Antibody Fv designs against a bacterial YheU family protein

Target, the YheU family protein: MIIPWDMLEPDTLKQLIEEFVSRDGTDNGYDESMESKVEKISHQLKTGDLIVVFDPIMDSSNIISKQQAEEIYNNS

Starting heavy and light chains, each numbered sequentially: VH: EVQLVQSGAEVKKPGESLRISCKGSGYTFTDYEIEWVRQMPGKGLEWMGDISSSGSFLTYSPSFQGHVTISADKSISTAYLQWSSLKASDTAMYYCARTDIIRGDYFDYWGQGTLVTVSS VL: DIVMTQTPLSLPVTPGEPASISCKSSQSLLPEYSVNQQLTWYLQKPGQSPQLLIYWASNRASGVPDRFSGSGSGTDFTLKISRVEAEDVGVYYCQNTREPPFTFGQGTKLEIK

Co-folded model of the target and the binder:
């Protein structure tokens, strides 16, 4: 289920973004700060390139790409 | 007690360089972007551009692209607005403001302004 | 670029009476996959920096009196002051906060007549 990202409480959204950054392969040897990674994800949420989804079975939220969200929920 | 403190007023001649500053305090600087806004005498507000604290996201208004340089130094919680060669038309009040990287792009706190006067 | 058009540009008001300012955008200010209208209002009192009044079209900023209210969606937005007071004089700006360039309206000068 797609959730508008700006419906989340600020602290909840920040935690979700930080969790996503931690999972998204930050160990490829580059020296990129957590702040820079959070900035990138935040901008992608604002543009709609990344989408917040809720899994009612797992009772949890996640961040997926716009393409994945369209394939699963709204479009082909 | 969030504060954005800008550098003092400047009187310059055309062709001179200038860098003005905006220092944030009372908050976590890296959670915010800094916005620059121009107000020409007797005129409205014009968005000039913004920069994230890390420097990863730097955006200029098309009207100001190539005319000013925006930069930041997160180690001292400071953003900068810079001209390599001032023109008389640069005479204006310049404000900085901040936006929350996570919550949105509304400008919740503003600096006191820096008056720049460029005259021959 | 999103064009922001304010009306009126000059608004003389008798103290104690209501005031209303219109702001229209050339494009919707509701981003895809969002619920908050990205329309922001500021007040610039004489000789002062601008200050935030309303964000997300209808949310009052901290410390803003409840006589100020914002409404609207899509491309049509309104700022209302239920009872104008002397300290409300200044220039009111709406701003596109959806996407860069974060353009402002021309401003509405509220003054006591």
């Amino acid at each position: 289920m797609i959730i508008p990202w700006d419906m989340l409480e600020p602290d909840t959204l920040k935690q979700l973004i930080e969790e996503f950054v931690s999972r998204d392969g930050t160990d490829n040897g580059y020296d990129e700060s957590m702040e820079s990674k959070v900035e990138k994800i935040s901008h992608q949420l604002k543009t709609g390139d990344l989408i917040v989804v809720f899994d009612p079975i797992m009772d949890s939220s996640n961040i997926i790409s716009k393409q994945q969200a369209e394939e699963i929920y709204n479009n082909s | 007690e969030v504060q954005l403190v800008q550098s003092g007023a400047e009187v310059k001649k055309p062709g001179e360089s200038l860098r003005i500053s905006c220092k944030g305090s009372g908050y976590t600087f890296t959670d915010y972007e800094i916005e620059w806004v121009r107000q020409m005498p007797g005129k409205g507000l014009e968005w000039m551009g913004d920069i994230s604290s890390s420097g990863s996201f730097l955006t200029y208004s098309p009207s100001f692209q190539g005319h000013v340089t925006i930069s930041a130094d997160k180690s001292i919680s400071t953003a900068y607005l810079q001209w390599s060669s001032l023109k008389a038309s640069d005479t204006a009040m310049y404000y900085c403001a901040r936006t929350d990287i996570i919550r949105g792009d509304y400008f919740d706190y503003w600096g006191q302004g820096t008056l720049v006067t460029v005259s021959s | 670029d999103i064009v922001m058009t304010q009306t009126p540009l000059s608004l003389p008001v008798t103290p104690g009476e209501p005031a209303s300012i219109s702001c229209k955008s050339s494009q919707s200010l509701l981003p895809e996959y969002s619920v908050n209208q990205q329309l922001t209002w500021y007040l610039q009192k004489p000789g002062q920096s601008p200050q935030l009044l309303i964000y997300w079209a209808s949310n009052r900023a901290s410390g803003v009196p409840d006589r100020f209210s914002g409404s609207g969606s899509g491309t049509d937005f309104t700022l209302k002051i239920s009872r104008v007071e002397a300290e409300d004089v200044g220039v009111y700006y709406c701003q596109n906060t959806r996407e860069p360039p974060f353009t402002f309206g021309q401003g509405t000068k509220l003054e006591i007549k």

The structures and binding effects here are model predictions, and experiments might show otherwise.

1. What is the net effect on binding of heavy I101L? None is predicted, so the starting sequence remains the working design. Isoleucine at this CDR-H3 position rests against target E39 and makes a backbone hydrogen bond to target K46. Leucine keeps both and also reaches target S42, without a clear benefit.

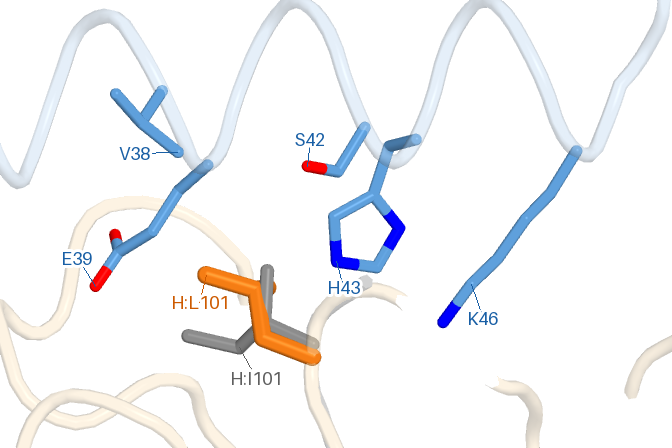
Heavy I101L beside target E39, S42 and K46, with the old side chain gray, the new one orange and target residues blue. The close-ups each come from a single predicted structure, whose polar contacts are dashed; a bond that most other predictions lack is treated as absent in the text.

2. Does heavy G104N favour or disfavour binding? It is predicted to do neither, and glycine stays. Both residues only graze target K46. Nearby, heavy R103 gains hydrogen bonds to the backbone of target D6 and L8, while heavy I101 loses its bond to target K46. These changes may offset each other.

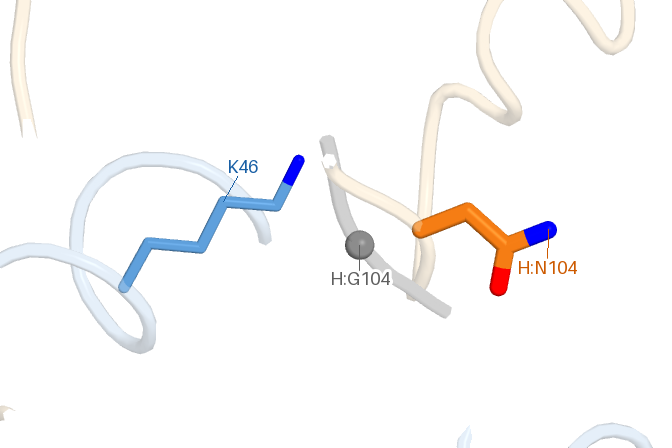
Heavy G104N beside target K46.

3. Would heavy I102F strengthen the grip on the target? Yes, predicted binding improves, and the substitution enters the working design. Isoleucine contacts target L13 and K14. The larger phenylalanine keeps these and extends to target P10, I17 and V38, a mostly nonpolar patch on the helices. Fuller coverage of this patch probably explains the gain, though heavy S56 also acquires a hydrogen bond to target E39.

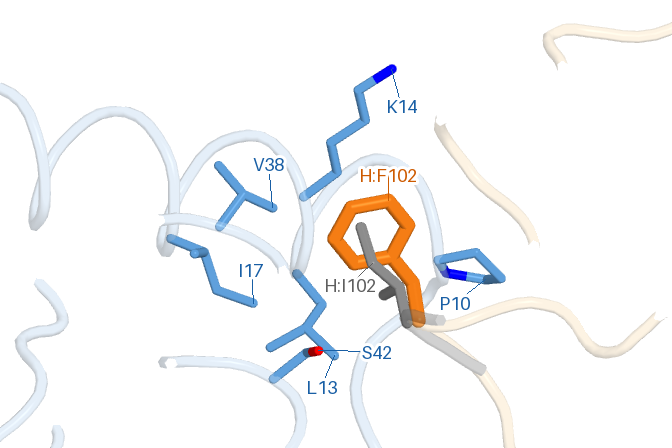
Heavy I102F among target P10, L13, K14, I17 and V38.

4. Suppose heavy I101L is introduced now, next to heavy F102. What happens to binding? It is predicted to improve, and leucine is carried forward. In this background isoleucine only lies against target E39. Leucine adds contact with target S42 and backbone hydrogen bonds to target S42 and K46, although heavy F102 loses touch with target L13. The same substitution was neutral earlier, which suggests that its value depends on how its neighbour seats the loop.

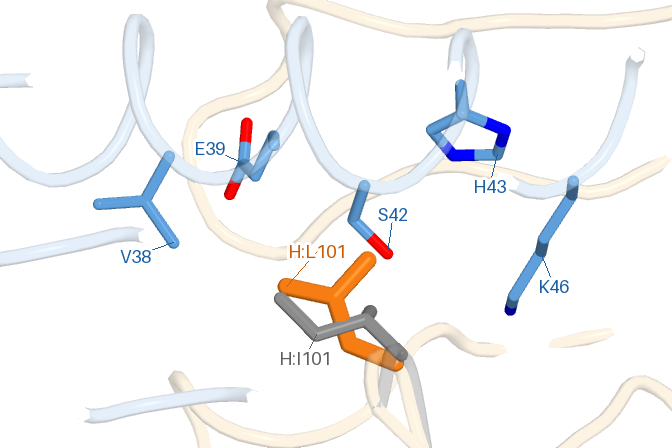
Heavy I101L beside target E39, S42, H43 and K46.

5. What net effect does heavy F57Y have? Essentially none is predicted, so phenylalanine stays. Either ring at this CDR-H2 position leans on target H43. The added hydroxyl finds no hydrogen-bond partner on the target and seems to contribute little.

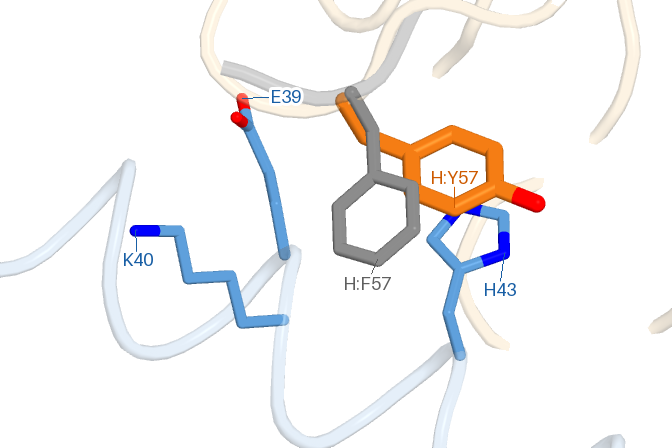
Heavy F57Y near target E39, K40 and H43.

6. Is heavy S54T favourable or unfavourable for binding? Neither, by prediction, and the working design is unchanged. Serine in CDR-H2 hydrogen-bonds to target E39 through both backbone and side chain. Threonine preserves these bonds and adds contact with target E35, S36 and E39. The shared hydroxyl appears to matter more than the extra methyl group.

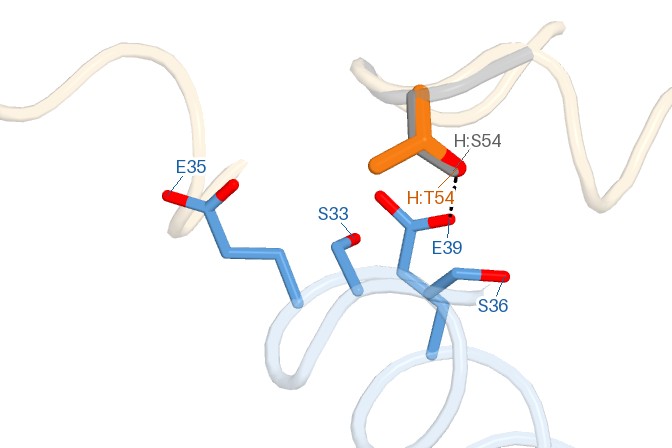
Heavy S54T beside target E35, S36 and E39.

7. Would heavy E33D tighten the binder's hold? No, predicted binding stays roughly where it was, and glutamate is retained. This CDR-H1 residue hydrogen-bonds to target H43 and rests against it. The shorter aspartate gives up the packing but keeps the bond, so either acid seems able to serve the histidine.

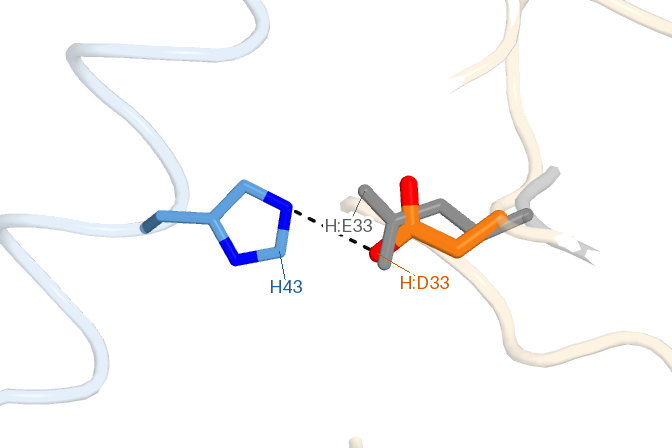
Heavy E33D beside target H43.

8. If light Q38R is introduced, what becomes of binding? Little change is predicted, and it is not kept. Glutamine in CDR-L1 hardly reaches target D6, whereas arginine lies against it and forms a salt bridge. Light W56 also meets that aspartate. The new charge pair brings no evident advantage, perhaps because burying charges costs favourable interactions with water.

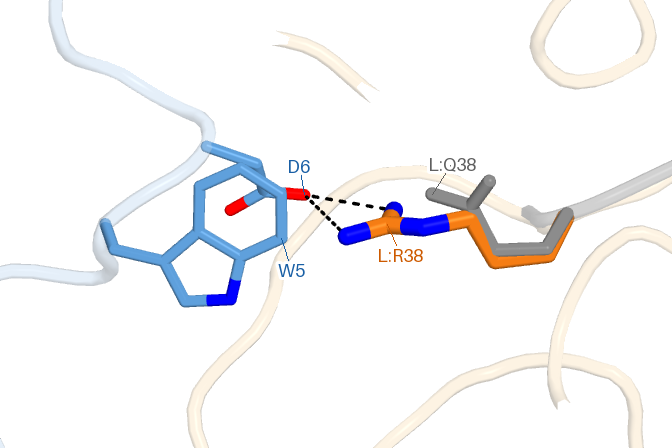
Light Q38R near target W5 and D6.

9. What is the net result of heavy R103I? A loss of binding is predicted, so arginine stays. Arginine in CDR-H3 forms a salt bridge with target E9 and contacts target P10; isoleucine keeps only the latter. Heavy F102 also loses contact with target P10, and light S34 loses its hydrogen bond to target W5. The stiff, branched side chain may unsettle its neighbours, but the contacts do not show which loss matters.

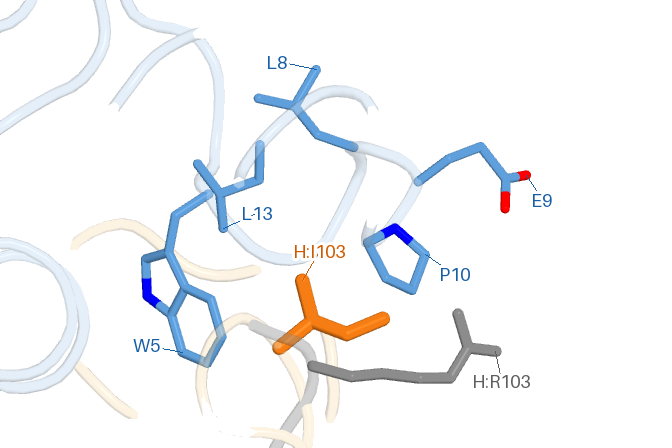
Heavy R103I near target W5, E9 and P10.

10. Does light N36H help or hinder binding? It does neither in the prediction, and asparagine remains. Asparagine in CDR-L1 sits against target D6 and bonds to both its backbone and its side chain. Histidine loses the bond between the side chains but keeps the packing and the bonds involving backbone atoms, which seem to suffice.

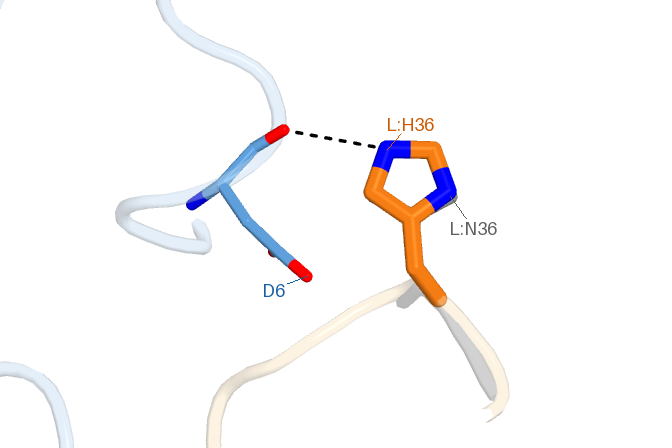
Light N36H beside target D6.

11. Would heavy S52I give a firmer grip? No, predicted binding is far weaker, and the substitution is dropped. Serine in CDR-H2 hydrogen-bonds to target E39. Isoleucine still touches that glutamate but cannot replace the bond, and heavy S56 loses its own bond to it. A bulky nonpolar group probably deprives the carboxylate of the small polar partners that suit it.

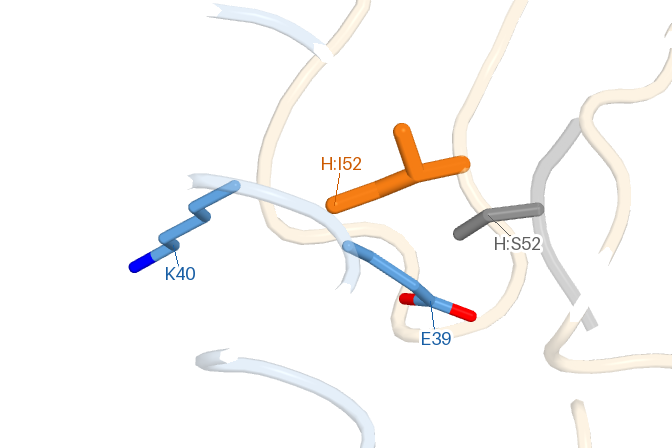
Heavy S52I beside target E39 and K40.

12. Suppose heavy E33Y is made. How does binding respond? It is predicted to weaken, so glutamate stays. The hydrogen bond and close contact with target H43 give way to a ring that only brushes target E39 and H43. Heavy S56 also loses its bond to target E39. Since aspartate was tolerated, the position seems better suited to an acid than to a large aromatic.

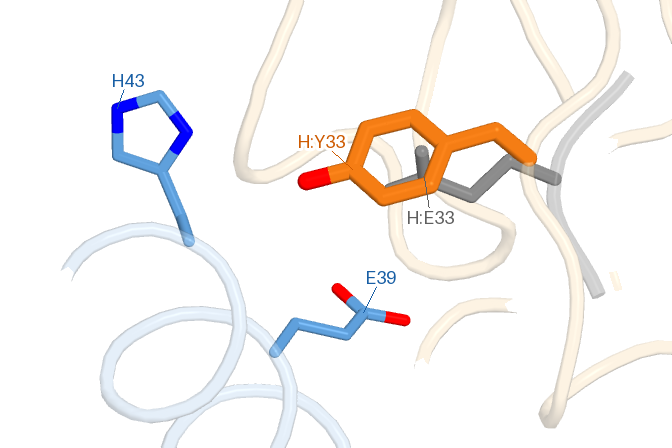
Heavy E33Y near target E39 and H43.

13. What does heavy S52E do to binding overall? It causes a large predicted loss and is not kept. Serine's hydrogen bond to target E39 is replaced by a negative charge close to that same acid. Heavy E33 loses its bond to target H43, and heavy D31 its packing against target K14. Repulsion likely contributes, but the similar loss with isoleucine points to a broader need for a small hydrogen-bond donor.

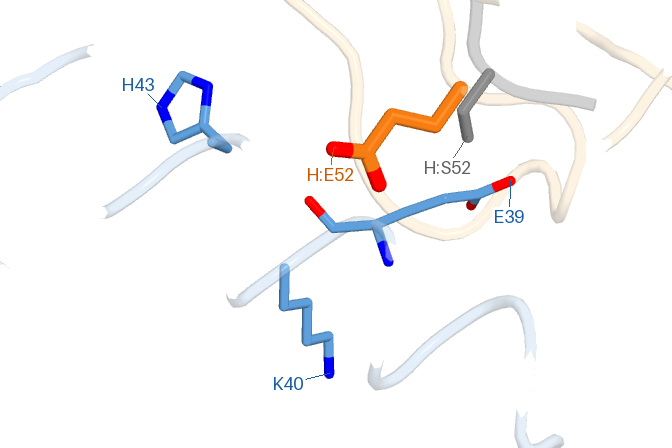
Heavy S52E near target E39, K40 and H43.

14. Does light Y33S favour or disfavour binding? Neither is predicted, and tyrosine remains. The CDR-L1 ring lies against target I2, I51 and K66, while serine makes only glancing contacts. Light E32 loses its salt bridge with target K66, and light N36 a bond to the backbone of target D6. Heavy D100 gains a bond to target K46 and light W56 meets target D6, but the contacts do not clearly explain why the losses cost so little.

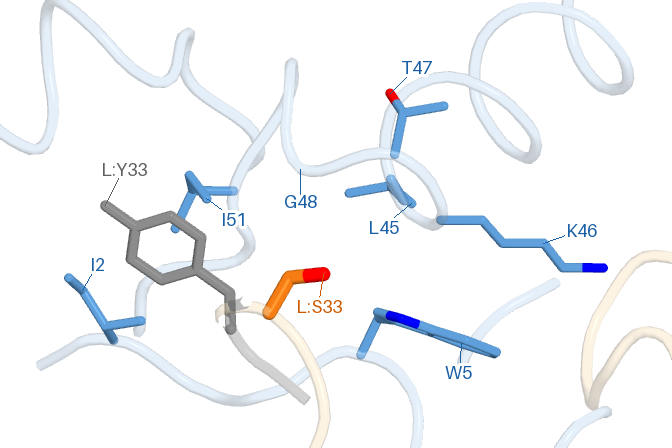
Light Y33S near target I2, W5, K46 and I51.

15. Would heavy R103Y strengthen the grip? No, it is predicted to weaken it, and the working design stands. Like isoleucine, tyrosine keeps contact with target P10 and loses the salt bridge to target E9. Heavy F102 again parts from target P10, heavy L101 loses its backbone bond to target S42, and heavy D31 its packing against target K14. A bulky, rigid side chain here may push the loop out of place.

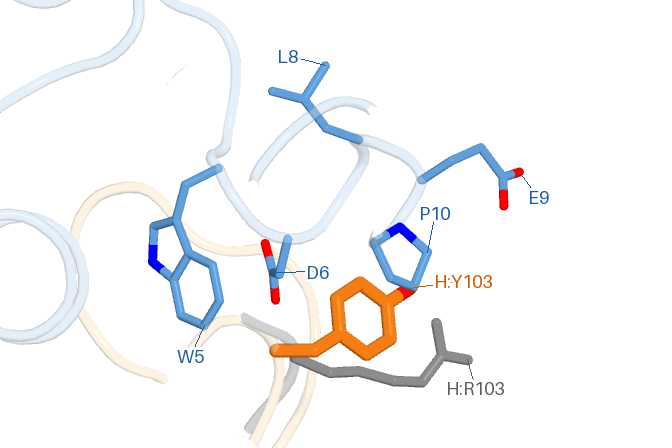
Heavy R103Y near target D6, E9 and P10.

16. Suppose heavy F57L is introduced. What happens to binding? Probably little, according to the prediction, so phenylalanine is retained. Leucine keeps the contact with target H43 and adds target E39 and K40, while heavy E33 loses its hydrogen bond to target H43. An aromatic ring appears unnecessary here, and that bond is apparently not essential on its own.

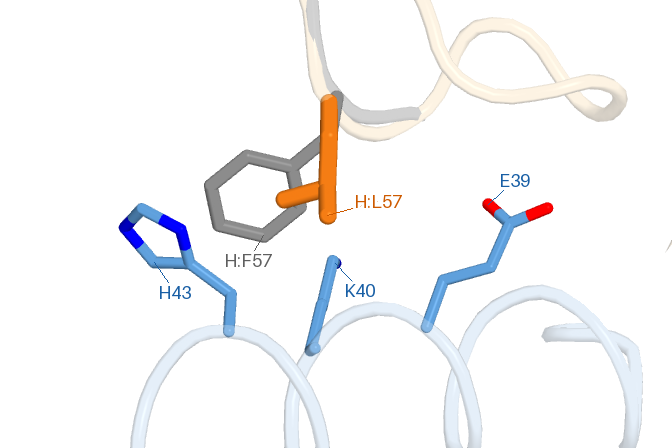
Heavy F57L beside target E39, K40 and H43.

17. What is the net effect of heavy R103G? A gain in binding is predicted, and glycine joins the working design. Arginine's salt bridge to target E9 and contact with target P10 disappear, and the glycine backbone hydrogen-bonds to target K46. Heavy D100 now touches target P10 and bonds to target K46, and heavy F102 regains target L13. Glycine's small size and flexibility probably let the loop settle closer. The salt bridge is therefore dispensable in these models, making poor fit the likelier problem with isoleucine and tyrosine.

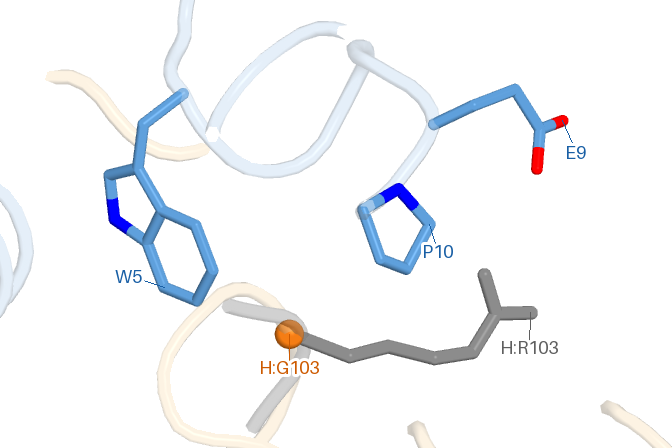
Heavy R103G near target W5, E9 and P10.

The best design overall carries heavy I101L, I102F and R103G, all in CDR-H3. It is predicted to bind far better than the starting design, and its interface is modelled with confidence.

Final heavy and light chains: VH: EVQLVQSGAEVKKPGESLRISCKGSGYTFTDYEIEWVRQMPGKGLEWMGDISSSGSFLTYSPSFQGHVTISADKSISTAYLQWSSLKASDTAMYYCARTDLFGGDYFDYWGQGTLVTVSS VL: DIVMTQTPLSLPVTPGEPASISCKSSQSLLPEYSVNQQLTWYLQKPGQSPQLLIYWASNRASGVPDRFSGSGSGTDFTLKISRVEAEDVGVYYCQNTREPPFTFGQGTKLEIK

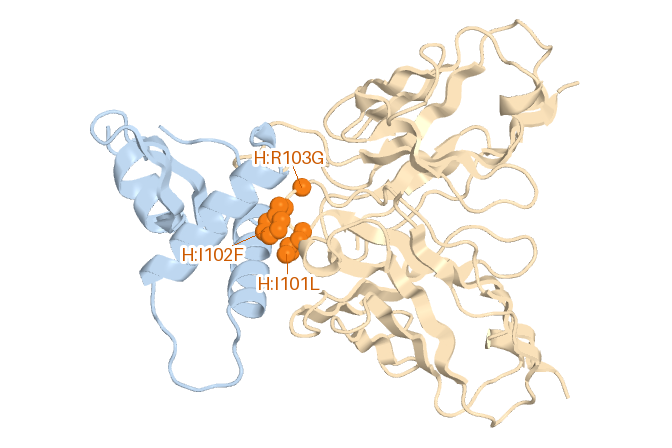
The final complex, with the target pale blue, the binder pale orange and the side chains that differ from the start as orange spheres.

For this target, the predictions favour a CDR-H3 that fits closely against the helices. Phenylalanine at heavy 102 covers target P10, L13, K14, I17 and V38. Beside it, leucine at heavy 101 and glycine at heavy 103 place backbone hydrogen bonds on target S42 and K46, with heavy D105 adding a salt bridge to that lysine. Isoleucine and tyrosine are best avoided at heavy 103.

The models also favour small hydroxyl side chains around target E39, supplied by heavy S52, S53, S54 and S56. Heavy 52 is the most sensitive position tested, with large predicted losses for both a bulky nonpolar residue and an acid. Heavy 33 does better with either acid than with tyrosine opposite target H43, while heavy 57 accepts phenylalanine, tyrosine or leucine.

The light chain holds target P4 through M7 using light S34, V35 and N36. The substitutions tried at light 33, 36 and 38 leave predicted binding about the same, even when a salt bridge is added. Overall, the predictions reward a well-seated CDR-H3 and an undisturbed serine cluster more than extra charge pairs.